# Side-chain swaps in an antibody Fv against a DUF6197 family protein

The target was a DUF6197 family protein from Devosiaceae.

Target sequence: MMATVRENLIAAKALIDTPEKWGKGAYEPSPGCFCILGALFEASGRQTAYGAPYDAIERQLPWGNKSGIVKFNDAPETTHADIMALFDRAIAAQVEA

Starting Fv, numbered sequentially along each chain: VH: EVKLHQSGAELVNPGASVKISCKAPGYTLSSRYMEWVKQRPGHGLEWIGEINLDSGGTNYNEKFKDKATFTADTSSNTAYMQLSSLTSDDSAVYYCAKNNFVYWGQGTTVTVSS VL: DIELTQSPSSMYASLGERVTITCKASQDASMLLNWFQQKPGKSPKTLIYHTNLLVDGVPSRFSGSGSGQDYSLIISSLEFEDMGIYYCLQLYDDPVTFGGGTKLELK

The predicted pose of the binder on its target:
């Protein structure tokens, strides 16, 4: 049984749901601390960072760019609250299965 | 494993056009971007550009903006690249790629007759 | 444009040997760097994406590391089937660019 896009997004969000569990500049910039891509990979059971959950997050960014998630995550001005809001928008946009 | 299937080899005359297809069986074209790459001996690999499969928006490498045109047909899960005004410099293997270059097509050889 | 310089351009190695291939970016690629293998007459096969994420089904002897401008592909114990050409690519900034390749041959 495969998890839905919404379930995968919720699981990834949970992995980085405090500032101490989220980071910039790498998949896992410090032990137990992930960027968005790292959280998506871990939430997939370490199968893939790319796919429908990744696309759902990217749709919520104004840039429409294949590297936009990495650029948003790593931008100096981006805060943990900004990351949580991005996930919340992507989750809210999902059609219930 | 996800596999991209490209159309077959093309032998074409100088000045003609060719249209290469790339079909993504087993998933929808709504997985955002399809990338296109050119490979020639002595020139390595070159990114041609991409099409956003949600919006239809295209982004071309400046080197290829007057050479390549991308389209897609979501009903058949197929992306297309048209190469125009062919010269011998266009003879190459062309690849499609998806999911930020995680998956590649098998390649399409285009040969422009001398 | 971000230029990628691979080292070495070619090498010989023995079965069971640890192999390291490097990719130097002309500017920060922010770990949006992939490694792929290409065998003669075949299409590319991606091994590693985002510096160190292994594609599902790729043997665990392959790994990647790096950050900023300096990236490496590591084969912990070379197997016969690992012969071919290895490339890096970056997708942080357009245009997407590729390394020149590293040809890996068995002694």

All structures and binding outcomes here were predicted by computer, not measured.

## Candidate 1

The swaps were heavy N100L + light L53K. Heavy N100 had hydrogen-bonded to target Y50, while light L53 lay against target Y27 and F41. With both in place, the Fv was predicted to bind better, and it became the baseline.

Heavy L100 packed against target Y50 and K66, and light K53 kept its predecessor's partners. Leucine may have suited the tyrosine ring better than a polar amide did, though neither swap was tested alone.

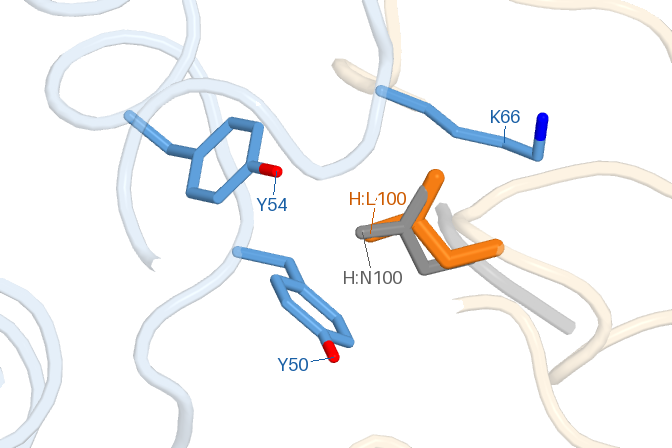
Heavy N100L near target Y50, Y54 and K66, with the old side chain gray, the new one orange and target residues blue. These views use one predicted model apiece and draw its polar contacts as dashes; some don't hold up in repeat predictions, and the text doesn't count them.

## Candidate 2

Light M31A replaced a methionine that rested on target A26. The modelled Fv bound less avidly, and the baseline stood.

Alanine only grazed target G25, and light K53 lost contact with target F41. A methyl group was probably too short to cover this loop.

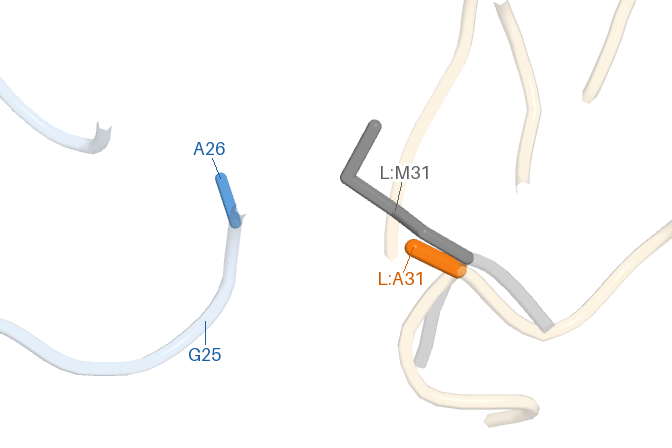
Light M31A beside target G25 and A26.

## Candidate 3

Heavy L100K + light Y49L changed two residues lying against target Y50, the first also touching target K66. Predicted binding fell far below the baseline's, so neither was kept.

No reliable pose emerged to explain this. Lysine may have been repelled by target K66, or target Y50 may have needed its aromatic neighbor.

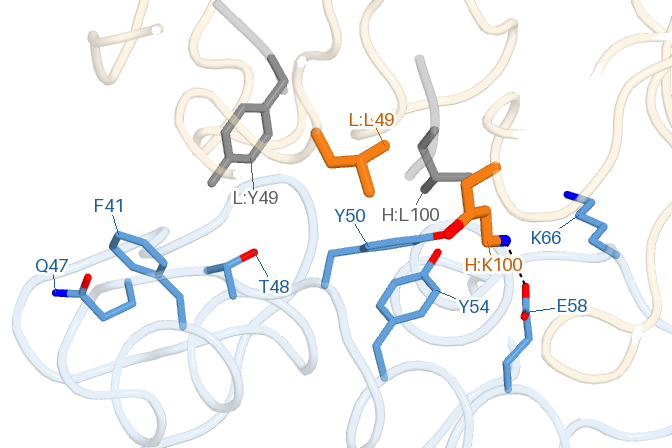
Heavy L100K + light Y49L among target residues including T48, Y50 and K66.

## Candidate 4

Heavy L100Q + light Y92H replaced the same leucine and a tyrosine that touched target V70 and K71, its backbone hydrogen-bonding to target S67 and K71. Expected affinity dropped sharply, leaving the baseline unchanged.

The Fv could not be placed with confidence. A preference for nonpolar chemistry at heavy 100 would fit, but light H92 could also have been responsible.

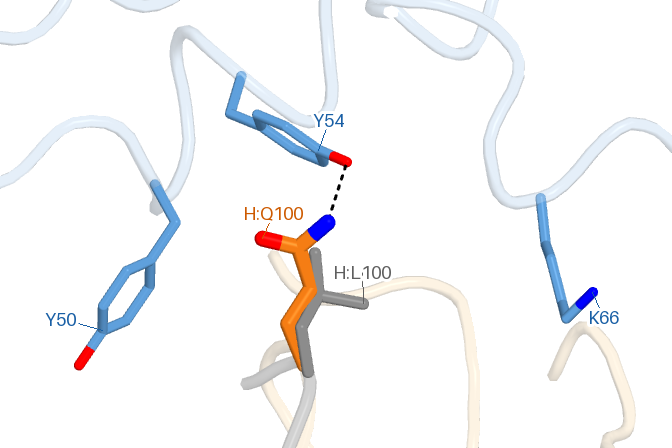
Heavy L100Q near target Y50, Y54 and K66.

## Candidate 5

Light H50F exchanged a histidine that leaned on target Y27. This Fv was predicted to bind worse than the baseline and was set aside.

Phenylalanine settled against target L37 and A49 instead, while heavy L100 shifted from target Y50 to Y54. Removing the polar ring apparently rearranged the surrounding packing unfavorably.

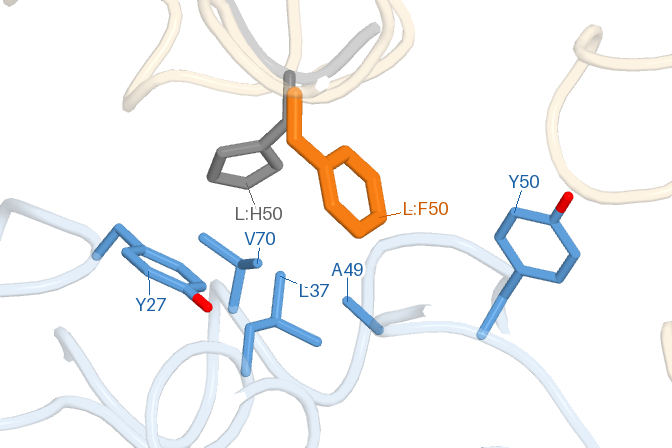
Light H50F with target Y27, L37, A49, Y50 and V70.

## Candidate 6

Heavy S30D + heavy S31H replaced two serines that brushed target D55, the first also skimming target Y50 through A52. Computed binding weakened, so the baseline remained.

Heavy D30 met target G51 and A52. Heavy H31 touched target Y54 and bonded through its backbone to target D55, but heavy Y33 lost target E58. Placing a carboxylate near acidic D55 may have outweighed the added contacts.

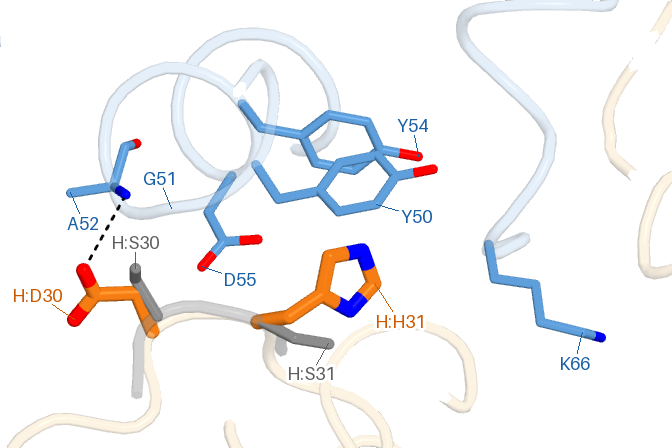
Heavy S30D + heavy S31H near target G51, A52, Y54 and D55.

## Candidate 7

Light M31Y again replaced the methionine on target A26. Predicted binding surpassed the baseline's, and the swap was carried forward.

Tyrosine spread across target G25, A26, Y27 and V70. Nearby, light Y49 gained a hydrogen bond to the target A49 backbone, and light H50 gained one to target Y27. Together with the alanine result, this suggested that the patch rewarded broad coverage.

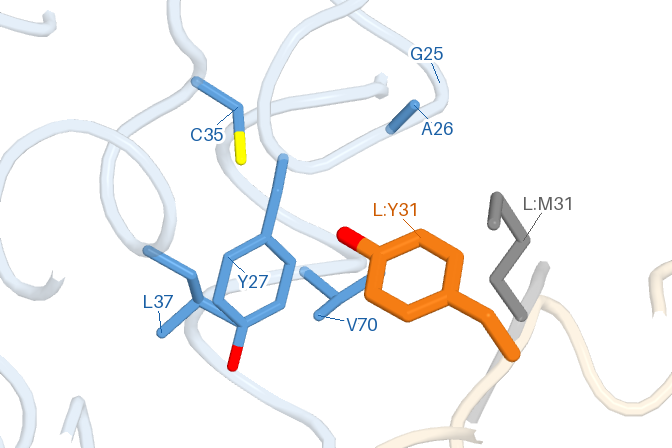
Light M31Y beside target G25, A26, Y27 and V70.

## Candidate 8

The swaps were heavy S31G + heavy Y33R. The serine's backbone had bonded to target D55, and the tyrosine lay on target E58 and N65. Expected affinity increased, making this the new baseline.

Glycine kept the backbone bond. Heavy R33 formed a salt bridge with target E58, bonded to the target G64 backbone and packed against target W63 and K66. Heavy R32 and N52 also reached W63. These gains plausibly outweighed repulsion from K66, although glycine's flexibility may have contributed.

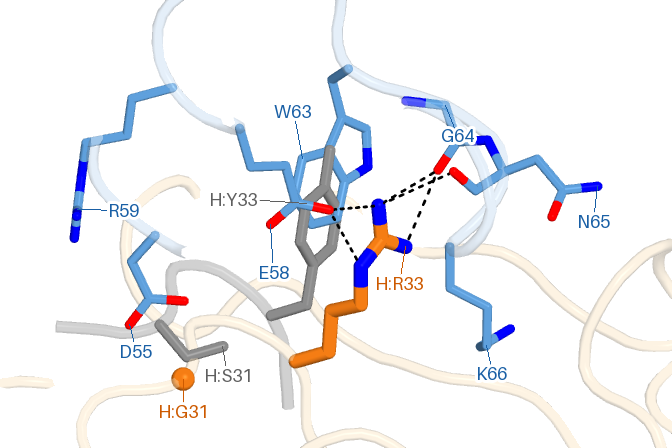
Heavy S31G + heavy Y33R near target D55, E58, W63, G64 and K66.

## Candidate 9

Light L32Y + light L91W replaced two leucines, the first touching target S67 and V70, the second target K66. The Fv was predicted to bind far worse, and the baseline kept both leucines.

No dependable pose was found. Larger, rigid rings may simply have overcrowded spaces that leucine already filled.

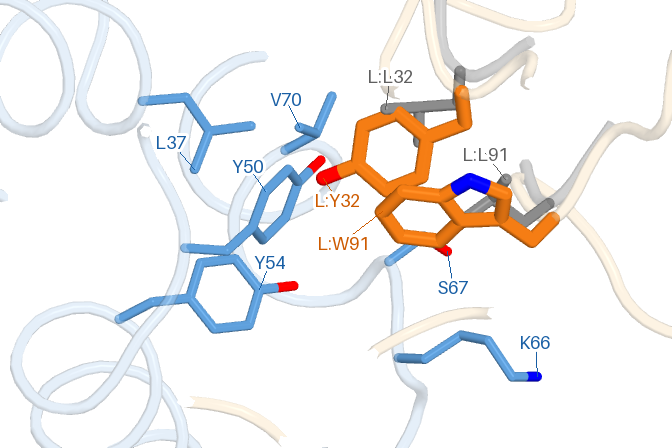
Light L32Y + light L91W around target K66, S67 and V70.

## Candidate 10

Heavy R33K + light Y92R changed the arginine bridging to target E58 and the tyrosine against target K71. Modelled binding was much less avid than the baseline's, and the pair was dropped.

Heavy K33 lost the bridge and merely skimmed target G64, N65 and K66. Light R92 kept the backbone bonds but brought positive charge beside target K71. Lysine probably lacked arginine's reach and hydrogen-bonding geometry, with repulsion adding to the cost.

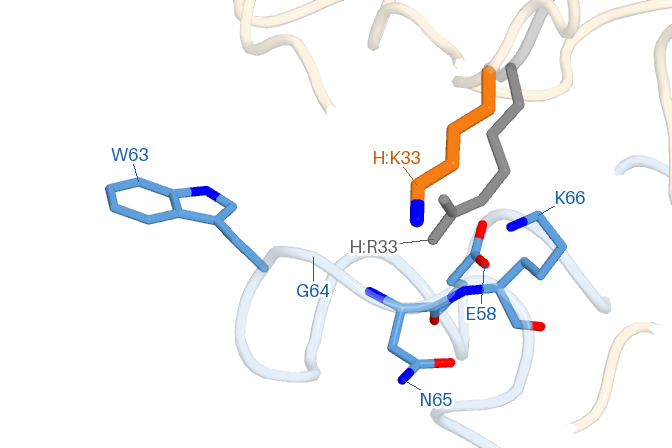
Heavy R33K near target E58, W63, G64, N65 and K66.

## Candidate 11

Light Y49F removed the hydroxyl from a framework tyrosine that touched target Y50 and hydrogen-bonded to target T48 and the A49 backbone. Predicted binding roughly equalled that of the baseline, which was retained.

Phenylalanine lost both bonds but stayed against target Y50, whose backbone gained a bond from heavy N99. Either the ring mattered more than the hydroxyl, or the new bond compensated.

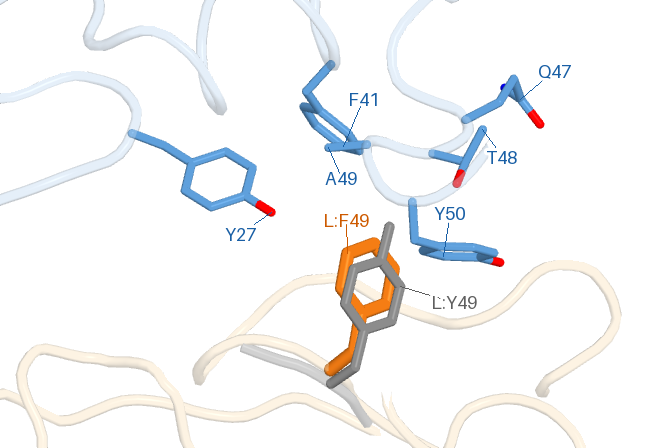
Light Y49F beside target T48, A49 and Y50.

## Candidate 12

Light K53R + light D93Y replaced a lysine on target Y27 and F41 and an aspartate paired with target K71. Expected affinity decreased steeply, so the baseline held.

Light R53 kept both aromatic partners but approached target R46, while light Y93 found no lasting contact. The lost salt bridge, the new repulsion or both could have been responsible.

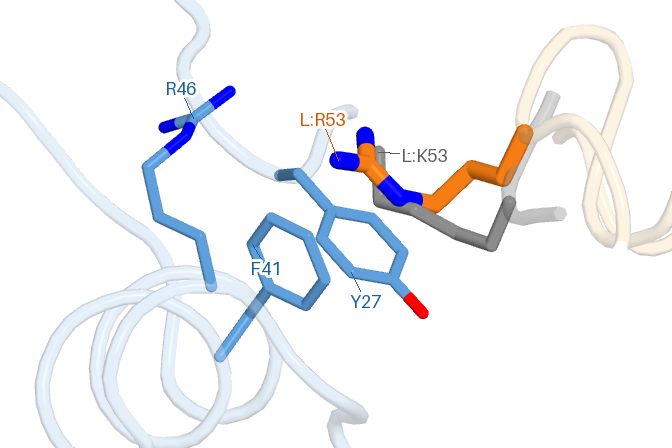
Light K53R with target Y27, F41 and R46.

## Candidate 13

Heavy D54R + light Y31N exchanged an aspartate bridging to target R59 and the tyrosine covering target G25 through Y27 and V70. This Fv was predicted to bind far worse than the baseline and was discarded.

Its pose was too uncertain to read contacts from. Reversing the charge probably turned attraction to R59 into repulsion, and asparagine offered less surface for packing.

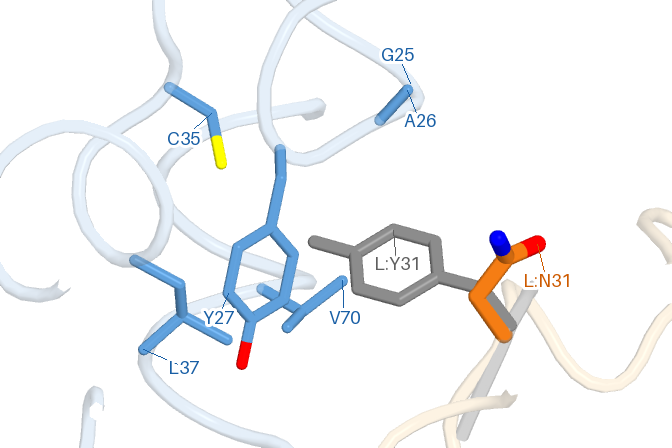
Light Y31N, overlaid on the earlier design's pose, near target G25, A26, Y27 and V70.

## Candidate 14

Heavy R33T + light Y92R again changed the residues engaging target E58 and K71, respectively. The modelled Fv bound less avidly, and the baseline stayed.

Heavy T33 hydrogen-bonded to target W63 without bridging to E58, and light R92 again sat near the like-charged target K71. The loss was milder than with heavy K33, perhaps because threonine brought no positive charge toward target K66.

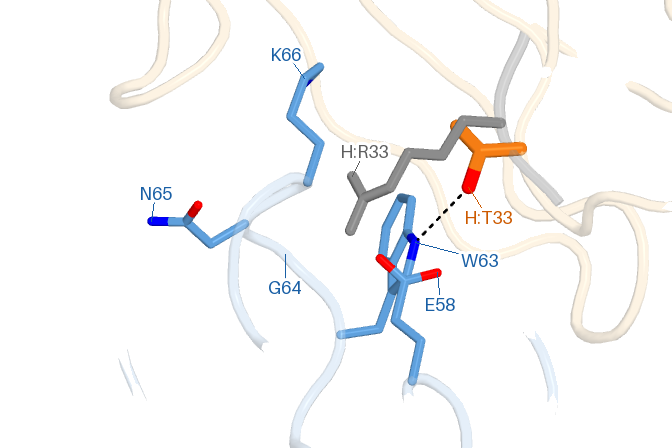
Heavy R33T beside target E58, W63, G64, N65 and K66.

## Candidate 15

Heavy R33W + light Y31I replaced the arginine spanning target E58, W63, G64 and K66 and the tyrosine over the target A26 loop. Predicted binding fell below the baseline's, so neither was adopted.

Heavy W33 hydrogen-bonded to target E58 and lay along target G64 through K66, while light I31 retained only target Y27. Losing the salt bridge, the broad coverage or both likely accounted for the decline.

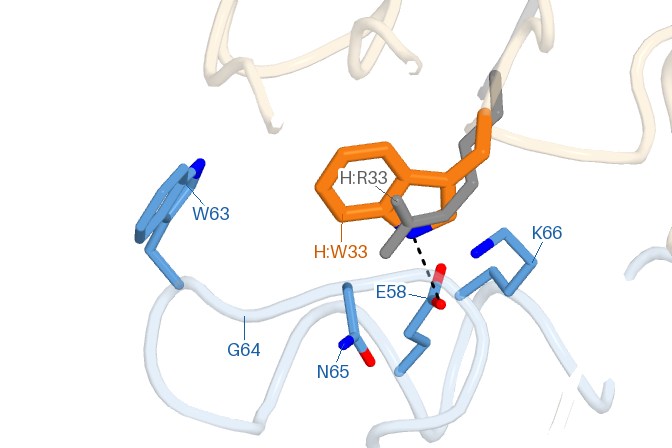
Heavy R33W with target E58, W63, G64, N65 and K66.

## The final design and what the target wanted

Candidate 8 was the overall best, carrying heavy S31G + Y33R + N100L and light M31Y + L53K. It was predicted to bind far better than the starting Fv, with a confidently modelled interface.

Final sequence: VH: EVKLHQSGAELVNPGASVKISCKAPGYTLSGRRMEWVKQRPGHGLEWIGEINLDSGGTNYNEKFKDKATFTADTSSNTAYMQLSSLTSDDSAVYYCAKNLFVYWGQGTTVTVSS VL: DIELTQSPSSMYASLGERVTITCKASQDASYLLNWFQQKPGKSPKTLIYHTNKLVDGVPSRFSGSGSGQDYSLIISSLEFEDMGIYYCLQLYDDPVTFGGGTKLELK

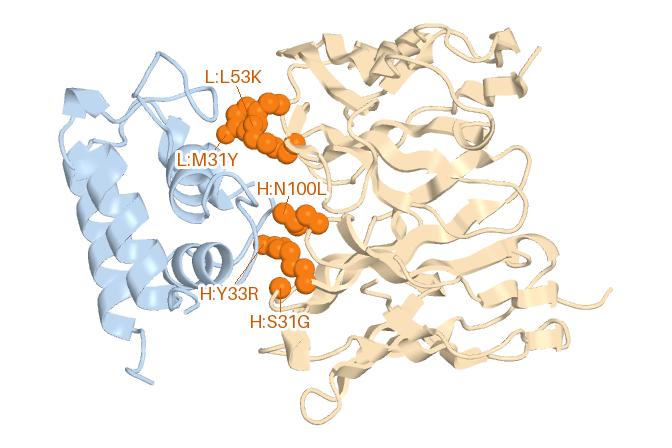
The final complex, with the target pale blue, the binder pale orange and side chains differing from the start as orange spheres.

The predictions favored acidic partners for the target's basic residues: heavy E35, heavy E50 and light D94 for K66, heavy D54 for R59, and light D93 for K71. Opposite target E58 and W63, they favored arginine at heavy 33, which arrived together with heavy G31.

For packing, the clearest preference was a broad aromatic side chain at light 31. The best model also held leucine at heavy 100 and a ring at light 49 against target Y50, histidine at light 50 and lysine at light 53 against target Y27, and tyrosine at light 92 against target K71.

Single swaps argued against alanine at light 31 and phenylalanine at light 50. Paired swaps, less conclusively, argued against polar side chains at heavy 100, bulky rings at light 32 and 91, broken salt bridges, and added positive charge facing target R46, R59 or K71.